# Variants of a minibinder against a Pseudomonadota adhesin

The target was an adhesin from Pseudomonadota.

Target sequence: MQQNANKISSLDQKLKRGLATQAALNGLFQPYNVGKMNLSVAVGGYESQSALAIGSGYRFNDKLAVKMGVAFSVNGGGTAYNVGANYEF

Starting binder sequence: DEIVLSFEKESEEETIAELREKAGDDVDDIMDEIEKYELDPEDARMVRNLFDETIEALLEAGGEIVRVEKTIDLDERWLSLNAYLLSN

Predicted starting complex, target first:
Amino acid sequence: MQQNANKISSLDQKLKRGLATQAALNGLFQPYNVGKMNLSVAVGGYESQSALAIGSGYRFNDKLAVKMGVAFSVNGGGTAYNVGANYEF
Amino acid sequence: DEIVLSFEKESEEETIAELREKAGDDVDDIMDEIEKYELDPEDARMVRNLFDETIEALLEAGGEIVRVEKTIDLDERWLSLNAYLLSN
């Protein structure tokens, strides 16, 4: 009984940390100017969990940009990465 | 307005090749959706190639893909592909 409650609580915190890191990554900005790299930061959270993200991207032309970022849970050692591409047609 | 498709790693035994195939299938699905709007498929292939090469580099560095999202906004005329990787 006690061990199941502890396991459920641990899984719940792990899920919330994942959601917080994803929220932080979703807050990063893509680059706006062709031929320039950007640097952006964001904070994300979900309930009691918080995360900090930092990222950079590059815009190749008016249509195509890529970005990547890393987020750290401030509440416990989780790390998440994002790689994204955006195309405007 | 906005179509969001996402896939997560379903098991610990799922291989990198299986996850990469899922990401490629997502791009194929996007291509099928946008062909009816007569968009430039060569540009879409370029996005797919950049995405695939970046994912391969991150996986070789030790990342584990846990989620792939694709988003299409036909009203604002853009699409995005995002992979989320967990390390350690």

All structures and effects on binding described here were computed, not measured.

Round 1. The replacement was E to L at position 69, in the binder's first strand, where the glutamate had no steady target contact. It was expected to weaken binding greatly, and the starting design remained the running best. The variant could not be placed reliably on the target, so contacts offered no explanation.

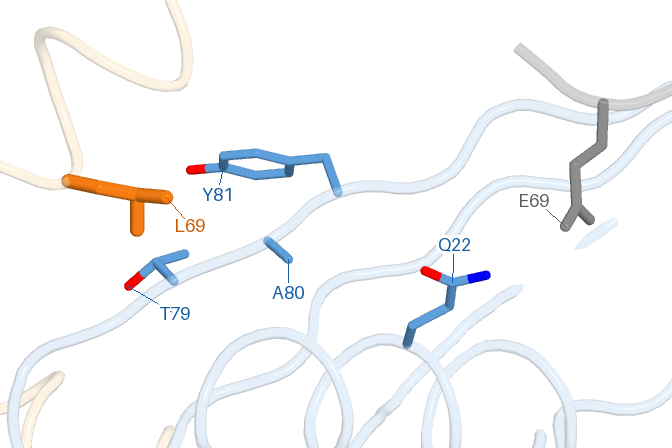
E to L at position 69, overlaid on the earlier pose, with the old side chain gray, the new one orange and target Q22, T79, A80 and Y81 blue. These views use one predicted model apiece and draw its polar contacts as dashes; the text follows the consensus of the predictions, so the two can differ.

Round 2. A to V at position 83 altered a second-strand residue whose backbone hydrogen-bonded to target N82 and V83. Per the model, it probably enhanced recognition of the target, and it was kept. Both bonds persisted while contacts around target Y87 and F89 rearranged, and binder D43 lost its salt bridge to target K63. Valine favors strands and may have steadied the pairing.

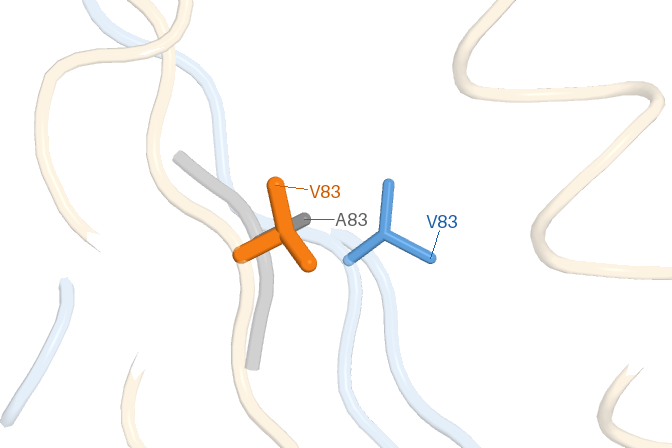
A to V at position 83, with target V83.

Round 3. Y to F at position 37 came with R to Y at position 77. Both old residues lay against target F89, and R77, in the second strand, also hydrogen-bonded to its backbone. The pair sharply weakened the predicted interaction and was dropped. No dependable pose emerged, and neither replacement could be singled out.

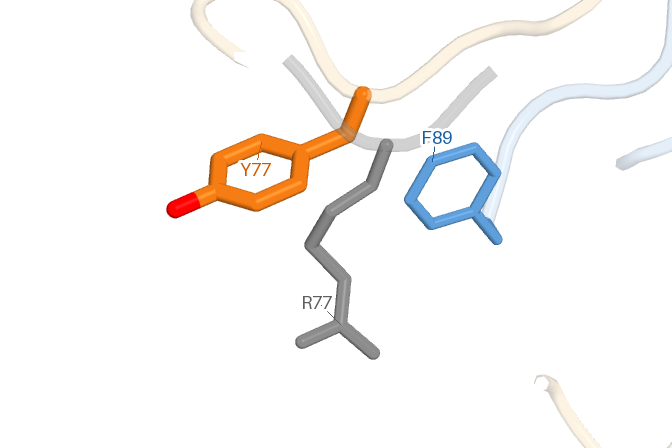
R to Y at position 77, with target F89.

Round 4. K to E at position 22 reversed a charge in the first helix, at a site without lasting target contact. It yielded a binder predicted to grip less firmly than the running best and was discarded. The glutamate made no steady contact either. Binder T54 lost its packing against target M68, but the link to the replacement was unclear.

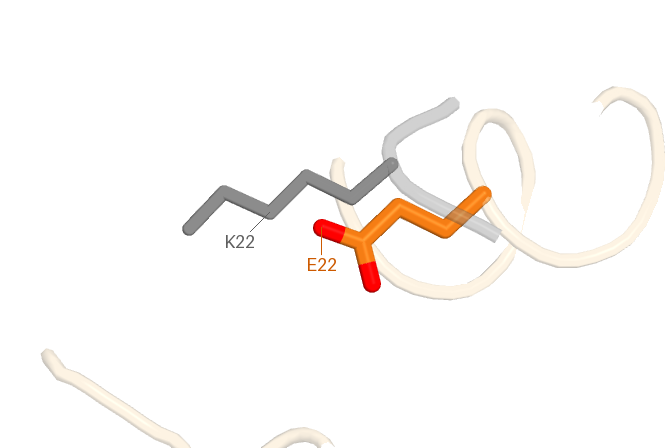
K to E at position 22, with the old binder overlaid on the new pose and no target residue near enough to draw.

Round 5. E to I at position 38 changed a loop residue that had no consistent contact with the target. The computed effect was favorable for binding, and the variant became the running best. I38 packed against target Y87, and binder L39 switched from packing on that residue to a backbone hydrogen bond with it. A nonpolar side chain probably suited the aromatic ring better than a carboxylate did.

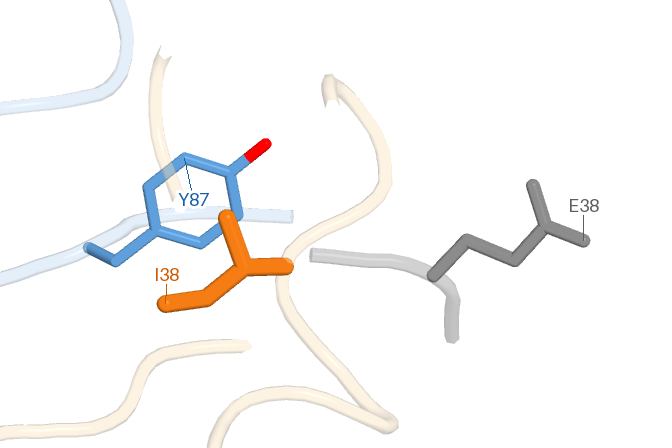
E to I at position 38, with target Y87 and the old binder overlaid on the new pose.

Round 6. D to I at position 43 replaced a second-helix aspartate that hydrogen-bonded to target N61 and touched target L64 and Y87. Incorporating it was predicted to reduce affinity greatly, so D43 stayed. Isoleucine retained only the L64 contact. The likely cost was the loss of a polar anchor, since its side chain could not hydrogen-bond.

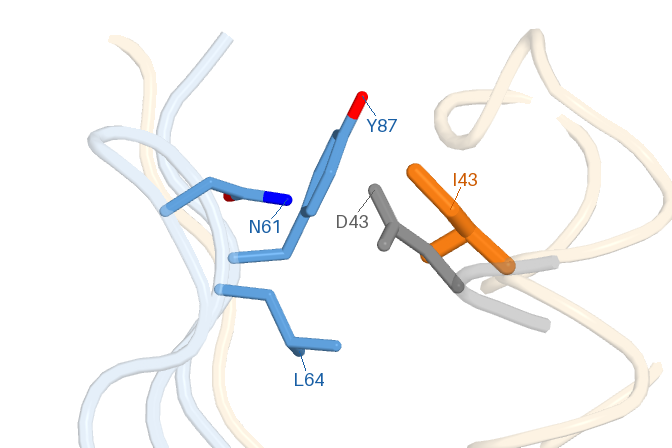
D to I at position 43, with target N61, L64 and Y87.

Round 7. Y to N at position 84 replaced a second-strand ring that rested on target Q22, L25 and N82. This was expected to weaken binding severely and was not kept. Asparagine hydrogen-bonded to target N82 but no longer reached the target's helix at Q22 and L25. One polar bond apparently could not substitute for a broad packing surface.

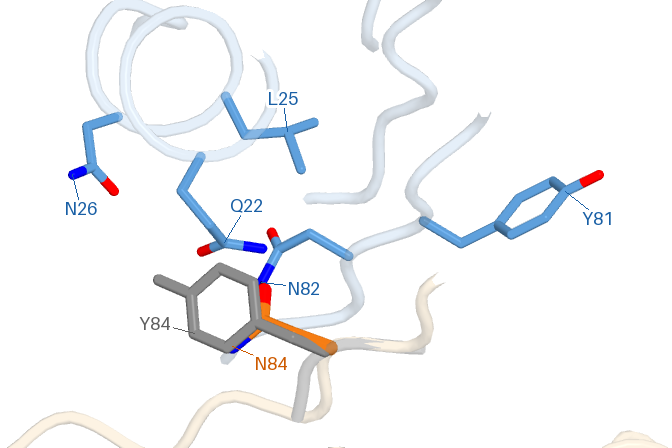
Y to N at position 84, with target Q22, L25, N26, Y81 and N82.

Round 8. R to I at position 67 replaced a first-strand arginine that hydrogen-bonded to target Q22. Per the model, it probably left recognition intact, and the running best was unchanged. Isoleucine had no steady target contact, which suggested that the bond to Q22 contributed little.

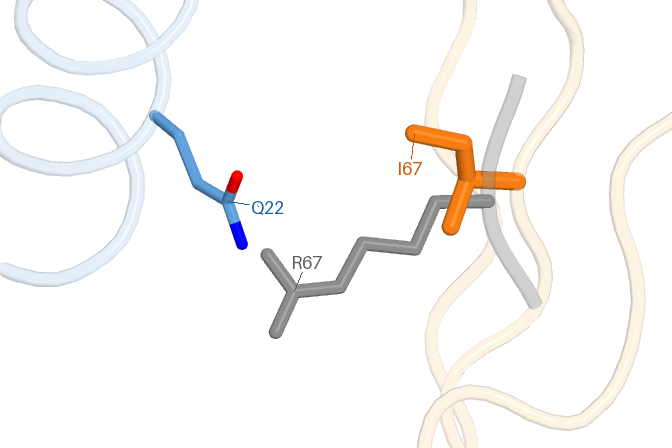
R to I at position 67, with target Q22.

Round 9. L to E at position 50 was paired with N to T at position 82. Binder L50, in the second helix, sat against target V66 and V83, while binder N82 hydrogen-bonded to target N82. The pair greatly weakened the modelled interaction and was dropped. E50 touched target F60 instead, and T82 packed against target N82 without the bond. A charge probably fitted the valine patch poorly, although the two effects were not separated.

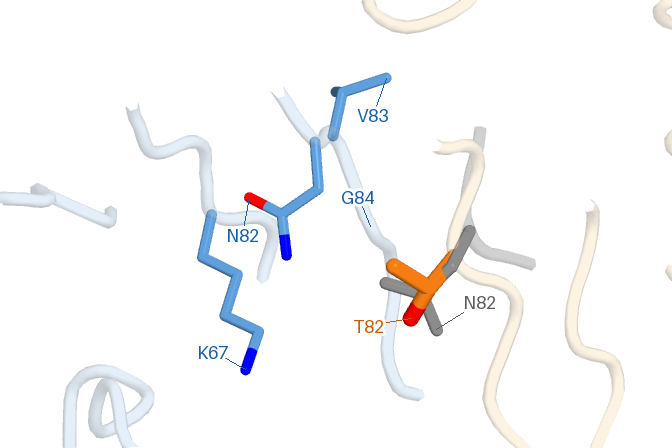
N to T at position 82, with target K67, N82, V83 and G84.

Round 10. D to T at position 43 accompanied S to H at position 87. D43 contacted target N61, L64 and Y87, and binder S87 paired its backbone with target T79. The resulting binder was predicted to grip far less firmly than the running best and was set aside. It had no trustworthy pose. Losing the aspartate may have mattered, as in round 6, but histidine could also have contributed.

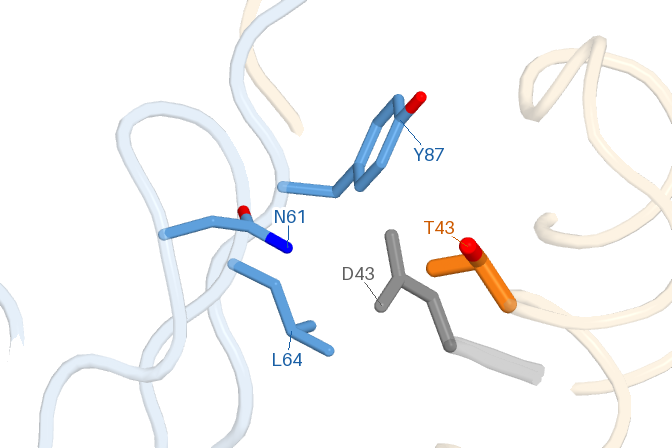
D to T at position 43, with target N61, L64 and Y87.

Round 11. L to V at position 79 shortened a second-strand residue that paired its backbone with target Y87 and packed against target Y87 and F89. The computed effect on binding was about neutral, and L79 was retained. Valine preserved the backbone bond but lost the packing, so the strand pairing seemed to be what mattered here.

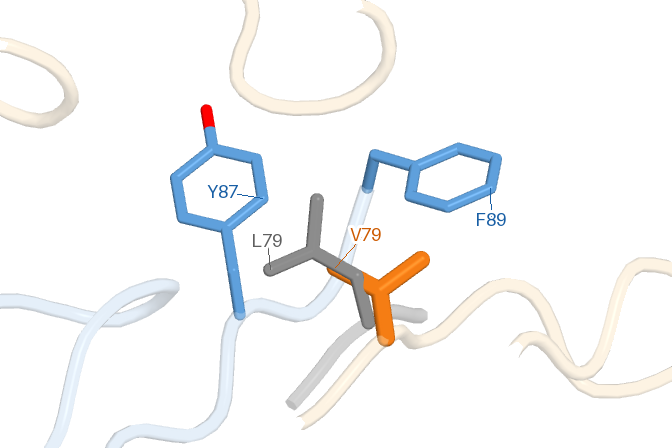
L to V at position 79, with target Y87 and F89.

Round 12. M to W at position 46 enlarged a second-helix residue that touched target F60 and L64. Incorporating it was not predicted to alter affinity appreciably, and M46 stayed. Tryptophan contacted only F60. The site apparently had room for a large ring but gained nothing from it.

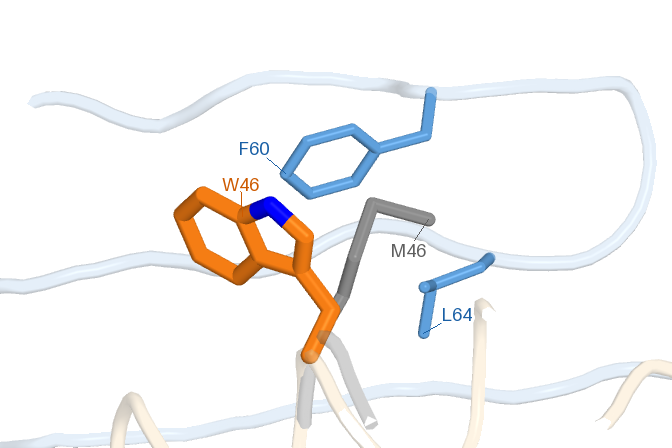
M to W at position 46, with target F60 and L64.

Round 13. The replacement was D to L at position 43, where the aspartate hydrogen-bonded to target N61 and lay against target L64 and Y87. It was expected to weaken binding greatly and was discarded. Leucine packed against target F60 and L64 but lost N61 and Y87. As with isoleucine, binder L39 also lost its backbone bond to target Y87. Nonpolar packing seemed unable to replace these polar links.

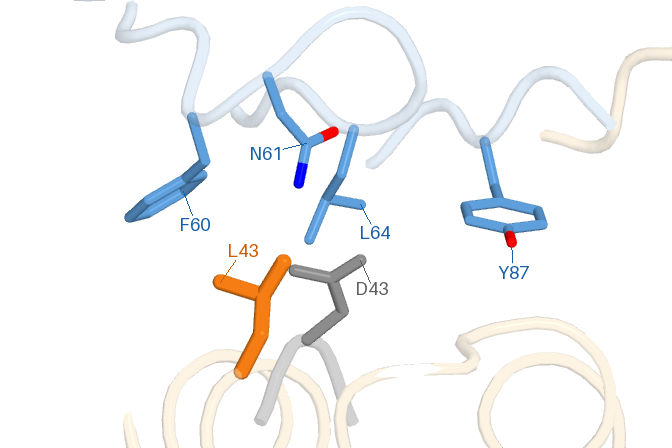
D to L at position 43, with target F60, N61, L64 and Y87.

Round 14. V to W at position 47 replaced a second-helix residue nestled against target L64 and A85. Per the model, it probably impaired recognition severely, so V47 remained. Tryptophan kept those contacts and added target N86 and Y87, but binder L39, D43 and T54 lost contacts of their own. The bulky ring may have wedged the helix out of its close fit.

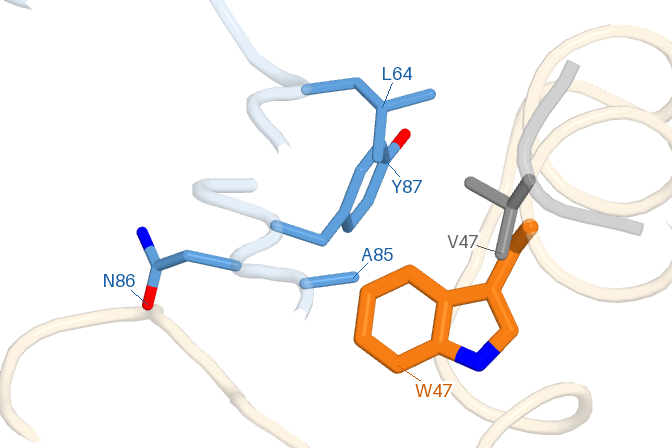
V to W at position 47, with target L64, A85, N86 and Y87.

Round 15. L to E at position 74 was combined with L to E at position 86. Binder L74, in a loop, touched target F89, and binder L86, in the second strand, touched target A80. Together they strengthened the predicted interaction, and both were carried forward. E74 only grazed F89, while E86 still packed against A80. The contacts did not explain the gain, and neither replacement was tried alone.

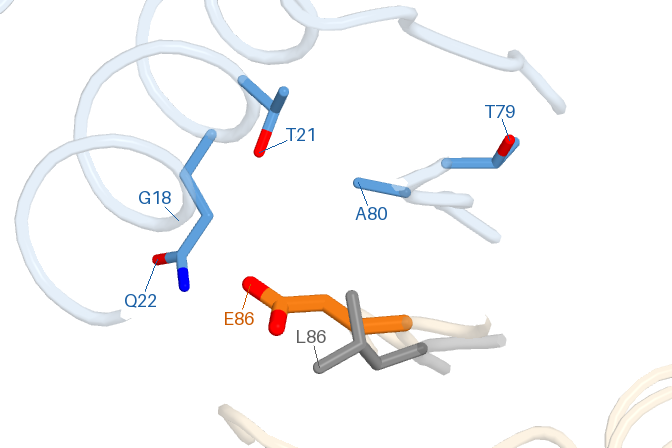
L to E at position 86, with target G18, T21, Q22, T79 and A80.

Round 16. I to G at position 38 removed the loop side chain that leaned on target Y87. This yielded a binder modelled to grip less firmly than the running best, so I38 stayed. Glycine scarcely reached Y87, although binder I34 and L39 now packed against it. Together with round 5, this suggested that nonpolar bulk at position 38 was useful, and glycine may also have loosened the loop.

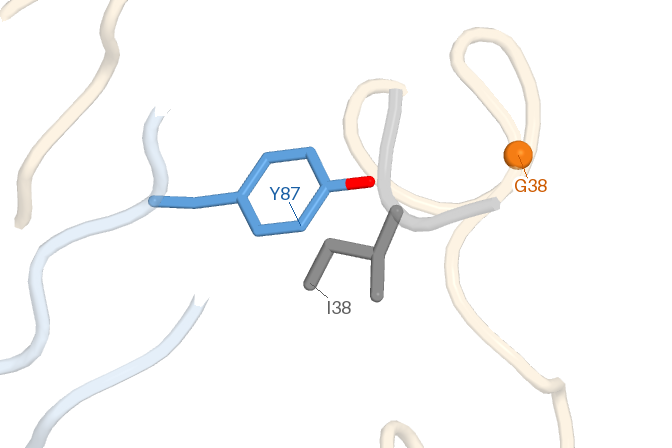
I to G at position 38, with target Y87 and the old binder overlaid on the new pose.

Round 17. Y to L at position 84 replaced a tyrosine that, in the running best, packed against target L25 and N82 and hydrogen-bonded to target N26. The computed effect was strongly unfavorable for binding, and Y84 was retained. No reliable complex was obtained. Given the asparagine result, the site probably needed tyrosine's reach, ring or hydroxyl, beyond simple polarity or hydrophobicity.

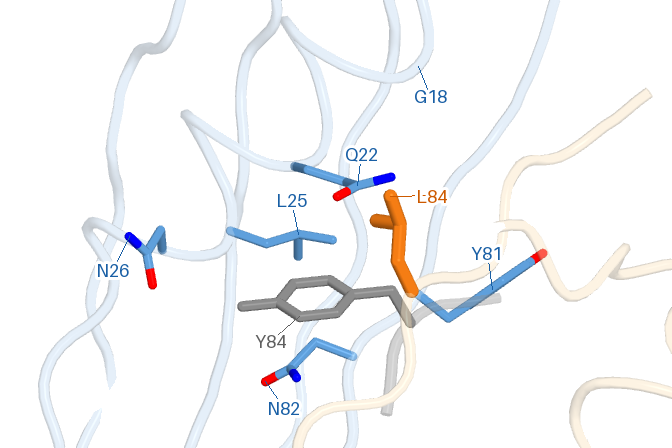
Y to L at position 84, overlaid on the earlier pose, with target residues including Q22, L25, N26 and N82.

Round 18. E to D at position 12 came with W to T at position 78. Binder E12, in a loop, formed a salt bridge with target K7, and W78, in the second strand, lay against target E88. Incorporating both was predicted to reduce affinity, and neither was kept. D12 lost the salt bridge, and T78 only brushed target Y87, E88 and F89. Shorter reach at either site could have been responsible.

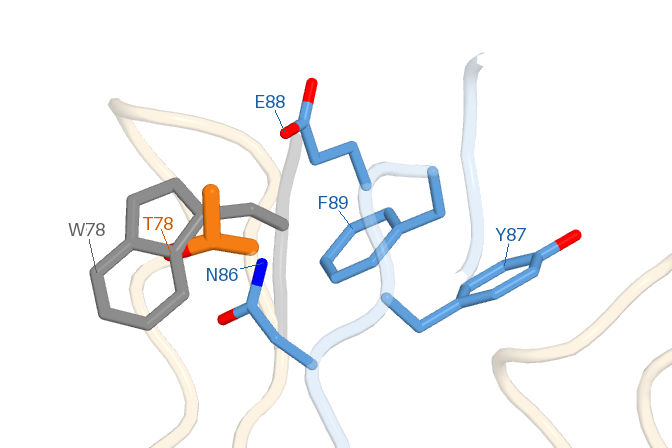
W to T at position 78, with target N86, Y87, E88 and F89.

Round 19. Y to I at position 37 was paired with L to M at position 58. Y37, in the first helix, touched target F89, and L58, in the second, touched target Y81. The pair was expected to weaken binding and was dropped. Both new residues kept the same partners, so the contacts did not account for the decline.

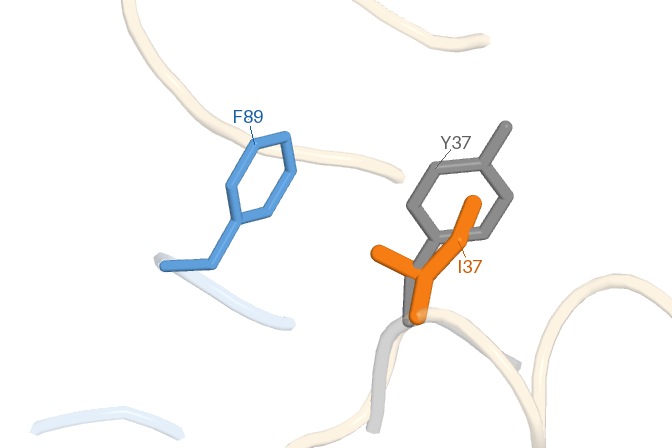
Y to I at position 37, with target F89.

The best design overall came from round 15 and was predicted to bind far better than the start. It carried E to I at position 38, L to E at position 74, A to V at position 83 and L to E at position 86.

Final binder sequence: DEIVLSFEKESEEETIAELREKAGDDVDDIMDEIEKYILDPEDARMVRNLFDETIEALLEAGGEIVRVEKTIDEDERWLSLNVYLESN

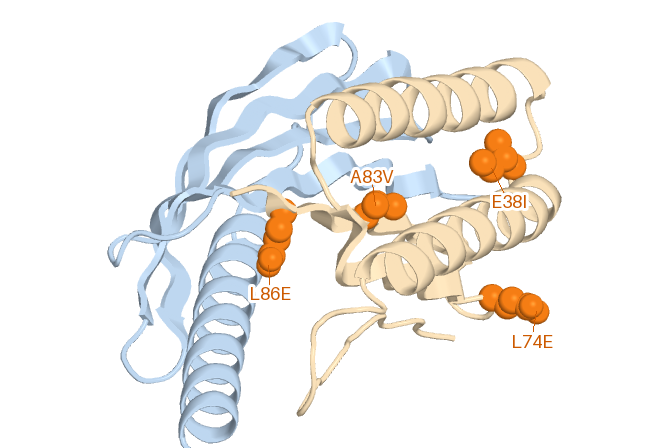
The final complex, with the target pale blue, the binder pale orange and side chains that differ from the start as orange spheres.

The predictions favored a binder whose second strand paired its backbone with the target from T79 to F89, through binder positions 77, 79, 81, 83, 85 and 87. On that strand they preferred valine to alanine at 83, and tyrosine at 84, reaching the target's helix. Alongside it, binder M46, V47, L50, F51, T54 and L58 covered the largely nonpolar face of the target's sheet, with a compact side chain preferred at 47. They also favored aspartate at 43, hydrogen-bonded to target N61, isoleucine at 38 against target Y87, and glutamates at 74 and 86 as a pair. Binder positions 46, 67 and 79 tolerated the replacements tried.

The predictions argued against nonpolar residues at 43, a bulky ring at 47, smaller side chains at 84 and glycine at 38. Glutamate at 22 and leucine at 69 were also disfavored, although neither original residue had steady target contact. With less certainty, because those replacements came in pairs, the predictions discouraged a charge at 50 and the loss of binder E12, Y37, R77 or W78.